# Substitutions at a nanobody interface with a Burkholderiales transcriptional regulator

A glutamate stood out among the nonpolar side chains of one helix in the target, a transcriptional regulator from Burkholderiales. The site around it took in neighbouring helices and a loop bearing an arginine.

Target sequence: MTHPPIPEDLRRFVLTSVPSVPFLEALLLLRADPTQQWESAMLASRLYIRERVAGQLLSDLCKAGIAQPCDPPAAHCYRYEPVSEALRERIDRLADLYGRHLVEVTHLIHSSLERQAQQFADAFRLRKDE

Starting nanobody sequence: QVQLQESGGGLVQAGSSLRLACAATGSGFSLGSSGWYRQAPGKQRGMVAIIGTTGQTNYADSVKGRFTISRDNAKNTVYLQMNSLKPEDTATYYCHAIAFFDSDTSYSSALYWGQGTQVTVSS

Here is the predicted structure of the unmutated complex.
């Protein structure tokens, strides 16, 4: 018995909003400690990556509405706070899926052909609705 | 690139314990989430245990309470402690891990698999 299929809404979420595995791993680290305020050096230490890469990941998480700037604001300081409950719930479902189906989710994230197809479909849908 | 090398398999009697190790070797990488799959002859490969970079673990129902996954980041090594082994645990065990590669201008990731190590549990 292999695995249940990835639900279509999670597949779409991954293909449109999760650009890389390091992005997902950073997201999950922040989610695991939502009261922690994360600076680039701290994330870099926890993921064993260069600080510049960690800073970019934090910025990308913020642009995606998954993380928010610290309070008070500081350069490259963010905390886990999805902009909506719908996003938070989708992230929670993805976290569970990733923890149980690491290989399948990783393959989906790395699928450039499926990602391109999803981006085209989204662009067509918007144009058609106009 | 990265290579994953499993060790610690063997033939044991039911009720025994074994500890599998998966050492990652290479340069310019760090390990992300990792885990173990197993495959018995004539069956599909199945997830056994996964450990994330946060230390969070997940297990297949058939091994919960008996198997423990852990990692040593300094050694780039993932372990599977297998206690109370049963004949149904007989399989080839495969390590898998995500590796991250970065440079001044980019980073990427890839999923790697080991060659497998045989575990045989006799009744």

All structures were modelled, so every effect on binding was a prediction rather than a measurement. Residues were numbered sequentially along each chain, not by an antibody convention. Each design was compared with its parent, the best binder up to that point.

## CDR1 and CDR3 around target Val21, Pro22 and Glu25

The first design combined S34G in CDR1, N58S in CDR2 and I98T in CDR3, and ranked worse. Binder Ile98 had rested against target Val21, Leu102 and Thr106, whereas the smaller, more polar threonine only grazed Val21 and Thr106. Binder Ser58 kept a hydrogen bond to the backbone of target Gly99, and position 34 remained marginal. Reduced nonpolar contact was a plausible cause, although no substitution was isolated.

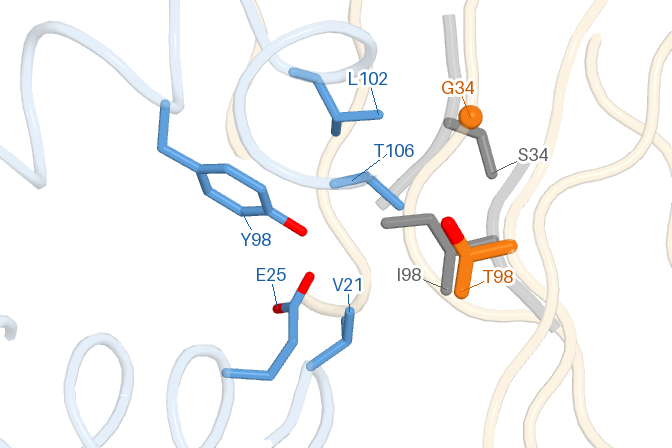
I98T and S34G near target Val21, Leu102 and Thr106, with old side chains in gray, new ones in orange and target residues in blue. In every panel, a dashed line is a polar contact in that particular model; the text follows the consensus of the predictions, so the two can differ.

S30W with F100H gave a large predicted loss. In CDR1, Trp30 reached target Leu47 as well as Tyr48. In CDR3, however, Phe100 had covered target Val21, Pro22 and Glu25, and histidine retained only Pro22. Contacts with target His107 and His110 also disappeared. The more polar ring may have suited this patch poorly, or the bulky tryptophan may have shifted the binder.

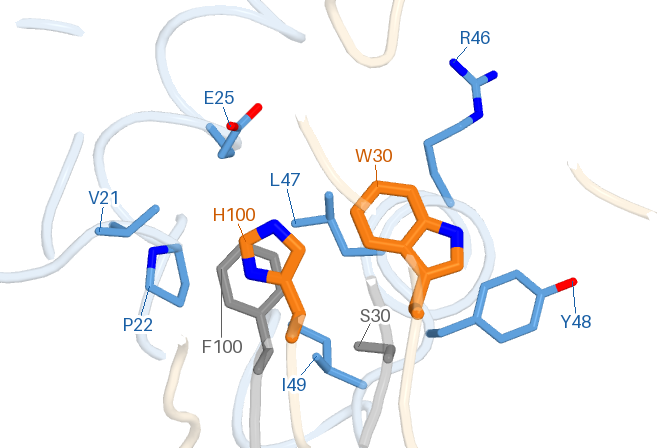
F100H and S30W with target Val21, Pro22, Glu25, Leu47 and Tyr48.

F100Y alone made a poorer predicted binder. Tyrosine preserved the ring's contacts and added a hydrogen bond to target Glu25, but the backbone of binder Ser33 lost its own bond to that glutamate. The new hydroxyl may therefore have competed with a more useful interaction.

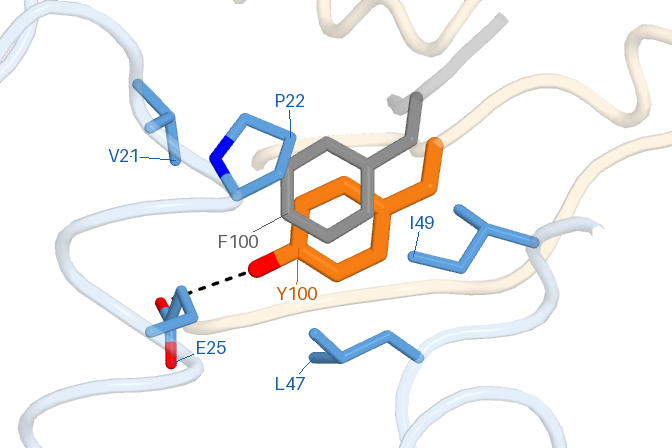
F100Y beside target Val21, Pro22 and Glu25.

With I98L, F100L and D102E, all in CDR3, the modelled interaction became weaker. Binder Leu98 kept the partners of isoleucine, and Glu102 preserved the salt bridge and hydrogen bond to target Arg50 while reaching Ile49. Binder Leu100 touched Pro22 but no longer Val21 or Glu25 on the target. That reduced coverage was the most visible candidate for the loss, and the starting sequence remained the parent.

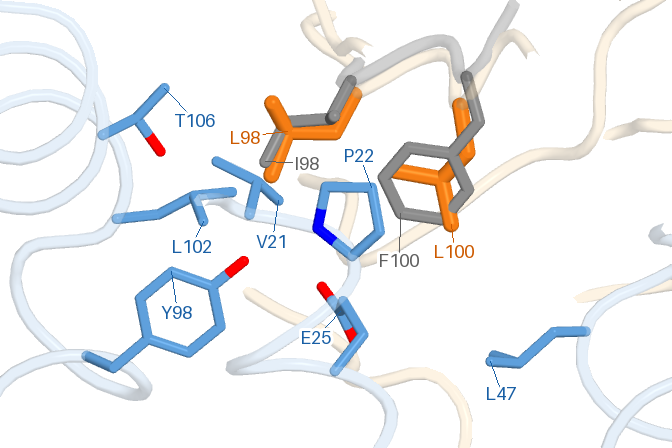
I98L and F100L with target Val21, Pro22, Glu25, Leu102 and Thr106.

## CDR2 and CDR1 between target Leu29 and Leu102

T53V in CDR2 produced a predicted gain and was carried forward. Threonine had formed a hydrogen bond with target Glu25. Valine, similar in size but with a methyl in place of the hydroxyl, lay against both Glu25 and Leu29, while binder Thr54 gained contact with target Ala32. Nonpolar packing appeared to be worth more here than another bond to a glutamate already engaged by binder Ser33.

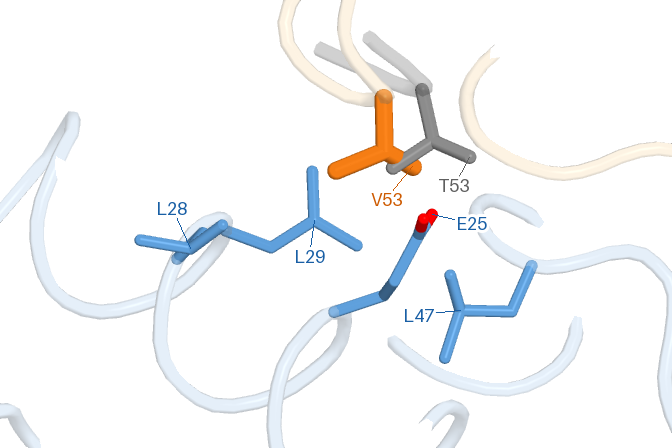
T53V next to target Glu25, Leu28 and Leu29.

The CDR1 pair G32I and S33G ranked far worse than this new parent. Binder Ser33 had bonded to target Glu25 through both backbone and side chain, and had contacted Tyr98 and Leu102. Glycine left only faint contacts, and binder Ile32 merely brushed the surface. Losing the serine's bonds probably mattered, although exchanging glycines could also have altered the loop's shape.

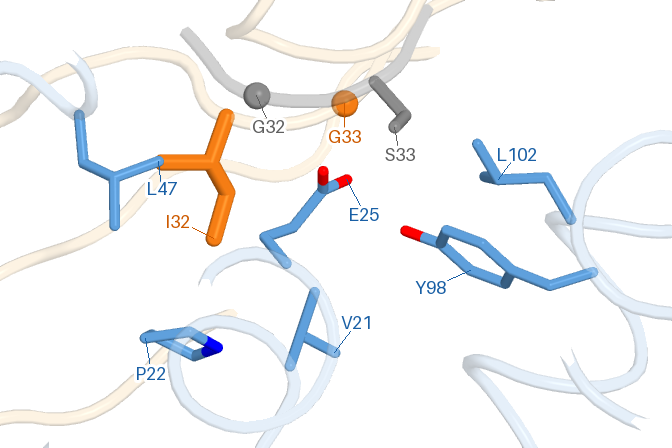
S33G and G32I near target Glu25, Tyr98 and Leu102.

S34L resulted in a predicted loss. Binder Ser34 had scarcely reached target Leu102, and leucine found no stable partner on the target. In CDR2, Ile50 and Asn58 lost interactions with target Gly99, and binder Val53 came away from target Glu25. The larger side chain seemed to disturb its neighbours without contributing anything itself.

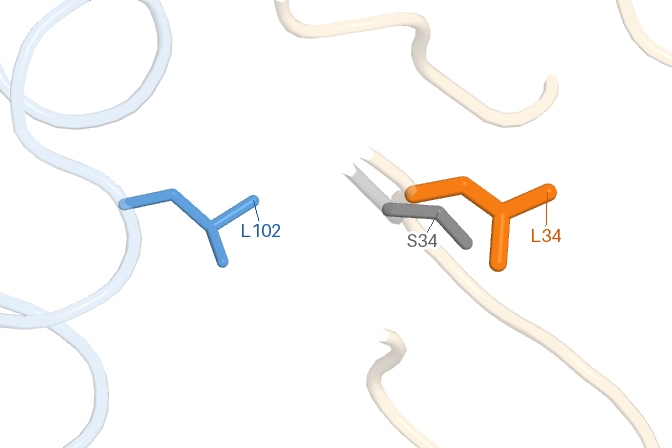
S34L and target Leu102.

## The target's Arg50 loop and the surface around Gly99

The design carrying G52L, D102E and T105D was a better predicted binder and became the parent. In CDR2, Gly52 had made no lasting contact, whereas leucine settled against target Tyr98 and Gly99, and nearby binder Thr54 reached target Leu28. In CDR3, Glu102 kept the salt bridge to target Arg50 and bonded to its backbone, which aspartate had not done in the parent. Binder Asp105 came just within reach of target Arg52. Both added packing and complementary charge could have helped, but their shares were not separable.

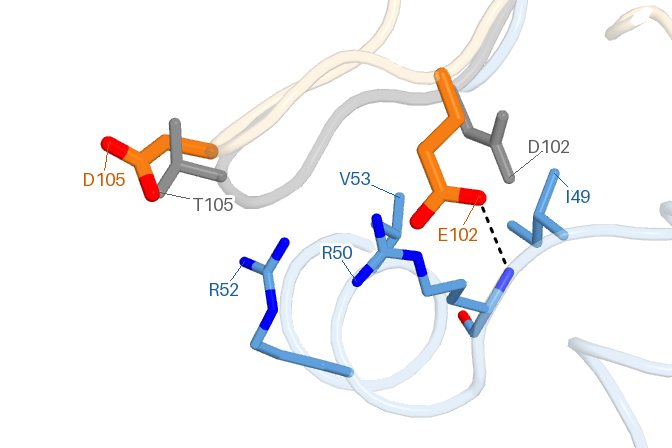
D102E and T105D alongside target Ile49, Arg50 and Arg52.

S33Y together with N58Q made the modelled interaction far weaker. In the parent, binder Ser33 had bonded to target Glu25, and binder Asn58 to the backbone of target Gly99. The variant could not be placed reliably on the target, so its contacts were unknown. A tyrosine ring might not have fitted the serine's space, though the longer glutamine could also have contributed.

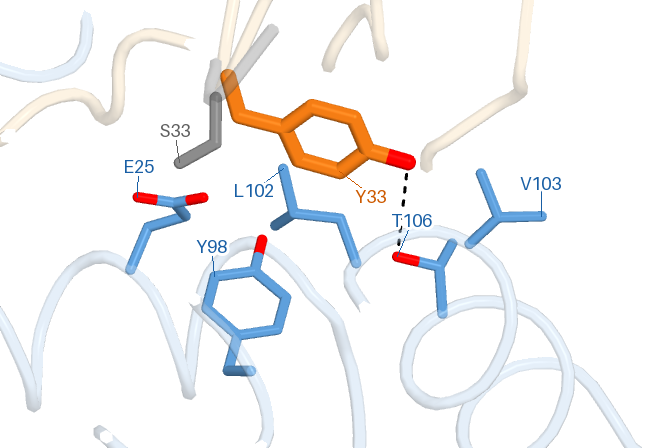
S33Y with target Glu25, Tyr98 and Leu102.

## CDR3 around target Pro22

F100L with Y107V ranked better, and both were retained. Binder Leu100 kept target Pro22 and exchanged Val21 and Glu25 for Leu47. Binder Val107 lost the tyrosine's hydrogen bond to target Ser20 but still met target Pro22, Val53 and Leu57. The backbone of binder Asp104 also gained a bond to target Arg50. Smaller side chains may have let CDR3 settle differently. F100L had earlier been part of a poorer design in which it did not reach Leu47, so its value possibly depended on its surroundings.

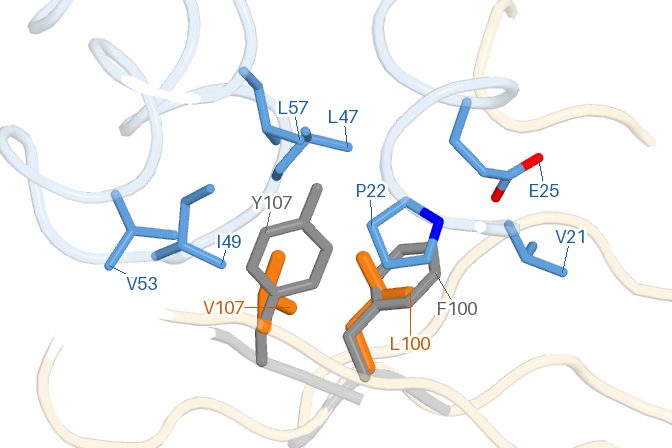
Y107V and F100L among target Pro22, Leu47, Val53 and Leu57.

A predicted loss followed from S106I and S109I. Binder position 106 stayed at the fringe of target Val53. Binder Ile109 contacted target Val21, Pro22 and His110 but could not replace the serine's hydrogen bond to His110. The binder also lost bonds to target Glu104 and Arg50, and contact with Leu57. The extra nonpolar surface apparently did not make up for these interactions.

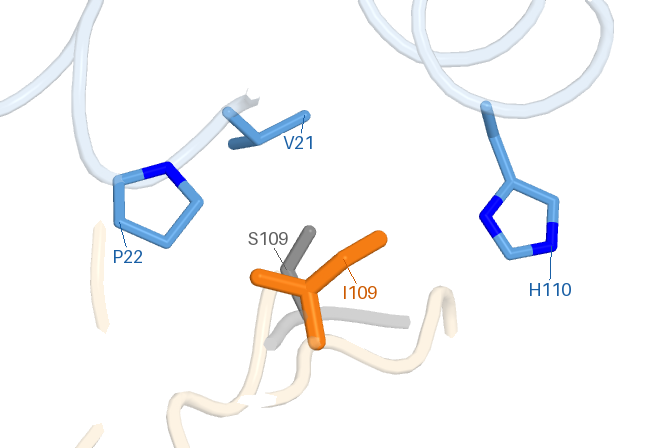
S109I beside target Val21, Pro22 and His110.

## The interface margins and CDR1

T54L in CDR2 ranked worse. Threonine had fitted against target Leu28, Leu29 and Ala32. Leucine kept the two leucines but lost Ala32, and binder Leu100 parted from target Leu47. Although this patch was nonpolar, it seemed to favor the compact threonine over a longer side chain.

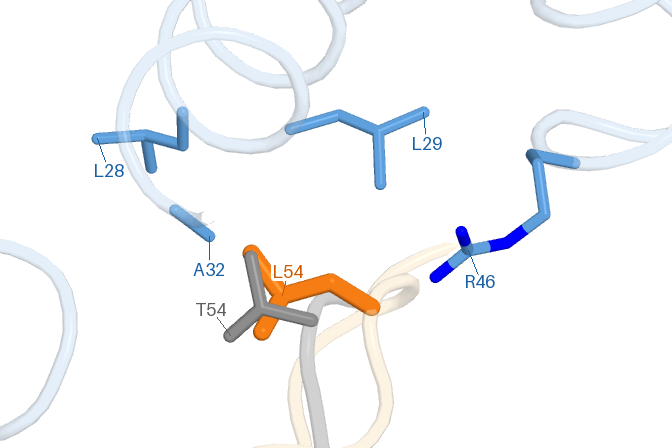
T54L near target Leu28, Leu29 and Ala32.

S34G on its own left the ranking essentially unchanged. Glycine, like serine, only skimmed target Leu102. Binder Ser33 lost contact with that leucine and binder Met47 with target Arg100, at no evident cost. This hinted that N58S or I98T lay behind the first design's loss, although the parent differed. The substitution was not kept.

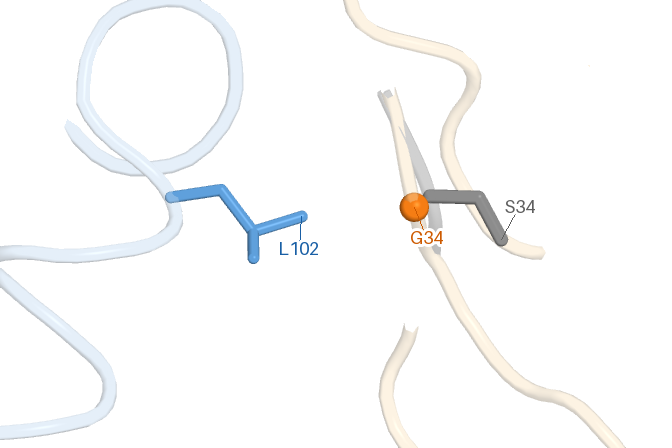
S34G and target Leu102.

G32H with L111M brought neither a clear predicted gain nor a loss, and the parent stood. Binder His32 formed hydrogen bonds to target Glu25 and the Leu47 backbone, where glycine had made almost no contact. In CDR3, Met111 extended from target Val103 to Thr106 and His107. Meanwhile binder Ser30, Tyr37 and Met47 lost interactions with target Leu47, Glu104 and Arg100, respectively, so the changes may have cancelled.

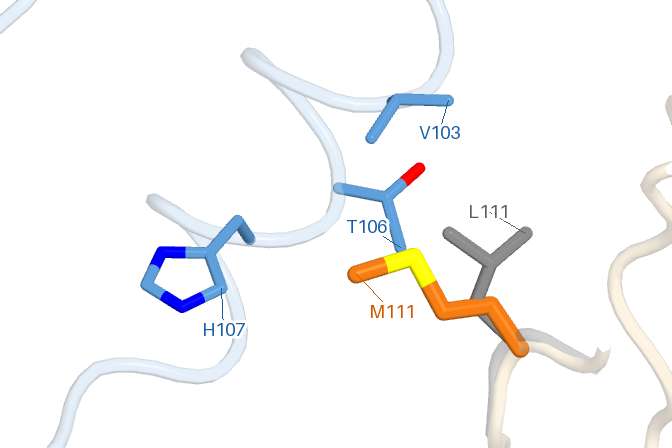
L111M with target Val103, Thr106 and His107.

Combining S33D, S34N and I98S gave a poorer predicted binder, which sat differently on the target. Binder Asp33 met target Val21 and His110 in place of Glu25, Tyr98 and Leu102. Binder Asn34 had no consistent contact, and Ser98 only grazed target Pro22, where isoleucine had covered Val21 and Thr106. Repulsion between the new aspartate and target Glu25, along with the lost nonpolar packing, could have driven the rearrangement.

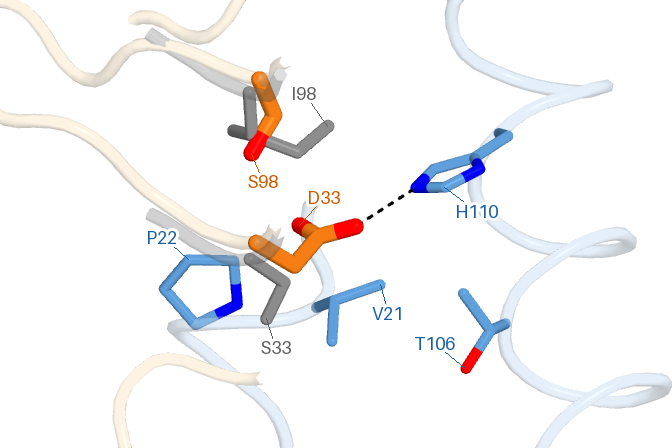
S33D and I98S near target Val21, Pro22, Thr106 and His110, with the parent superimposed on the new pose.

## The complete interface

The best design carried G52L, T53V, F100L, D102E, T105D and Y107V. It ranked far better than the starting nanobody, and its interface was predicted with confidence.

Final nanobody sequence: QVQLQESGGGLVQAGSSLRLACAATGSGFSLGSSGWYRQAPGKQRGMVAIILVTGQTNYADSVKGRFTISRDNAKNTVYLQMNSLKPEDTATYYCHAIALFESDDSVSSALYWGQGTQVTVSS

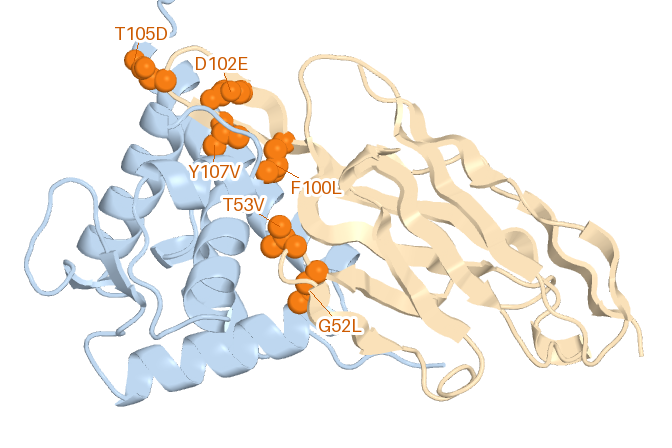
The whole final complex, with the target in pale blue, the binder in pale orange and side chains that differ from the start as orange spheres.

The predictions favored a binder that met target Glu25 with Ser33, bonding through both backbone and hydroxyl, and surrounded it with mostly nonpolar packing. In CDR2 this meant Leu52 against target Tyr98 and Gly99, and compact Val53 and Thr54 along the helix bearing target Leu29. In CDR3, aliphatic Ile98, Leu100 and Val107 covered the surface around target Val21 and Pro22, while acidic Glu102 and Asp105 formed salt bridges with target Arg50 and Arg52. Binder Asn58 and Ser109 supplied hydrogen bonds to target Gly99 and His110, and framework Tyr37 and Trp113 lay against target Val103. Of the retained substitutions, only T53V was tested alone.

The predictions disfavored leucine at binder positions 34 and 54 and tyrosine at 100. Every design that replaced binder Ser33, Asn58, Ile98 or Ser109 also ranked worse, though always with other substitutions present. Added bulk or new hydrogen bonds tended to bring no predicted gain when they displaced existing interactions.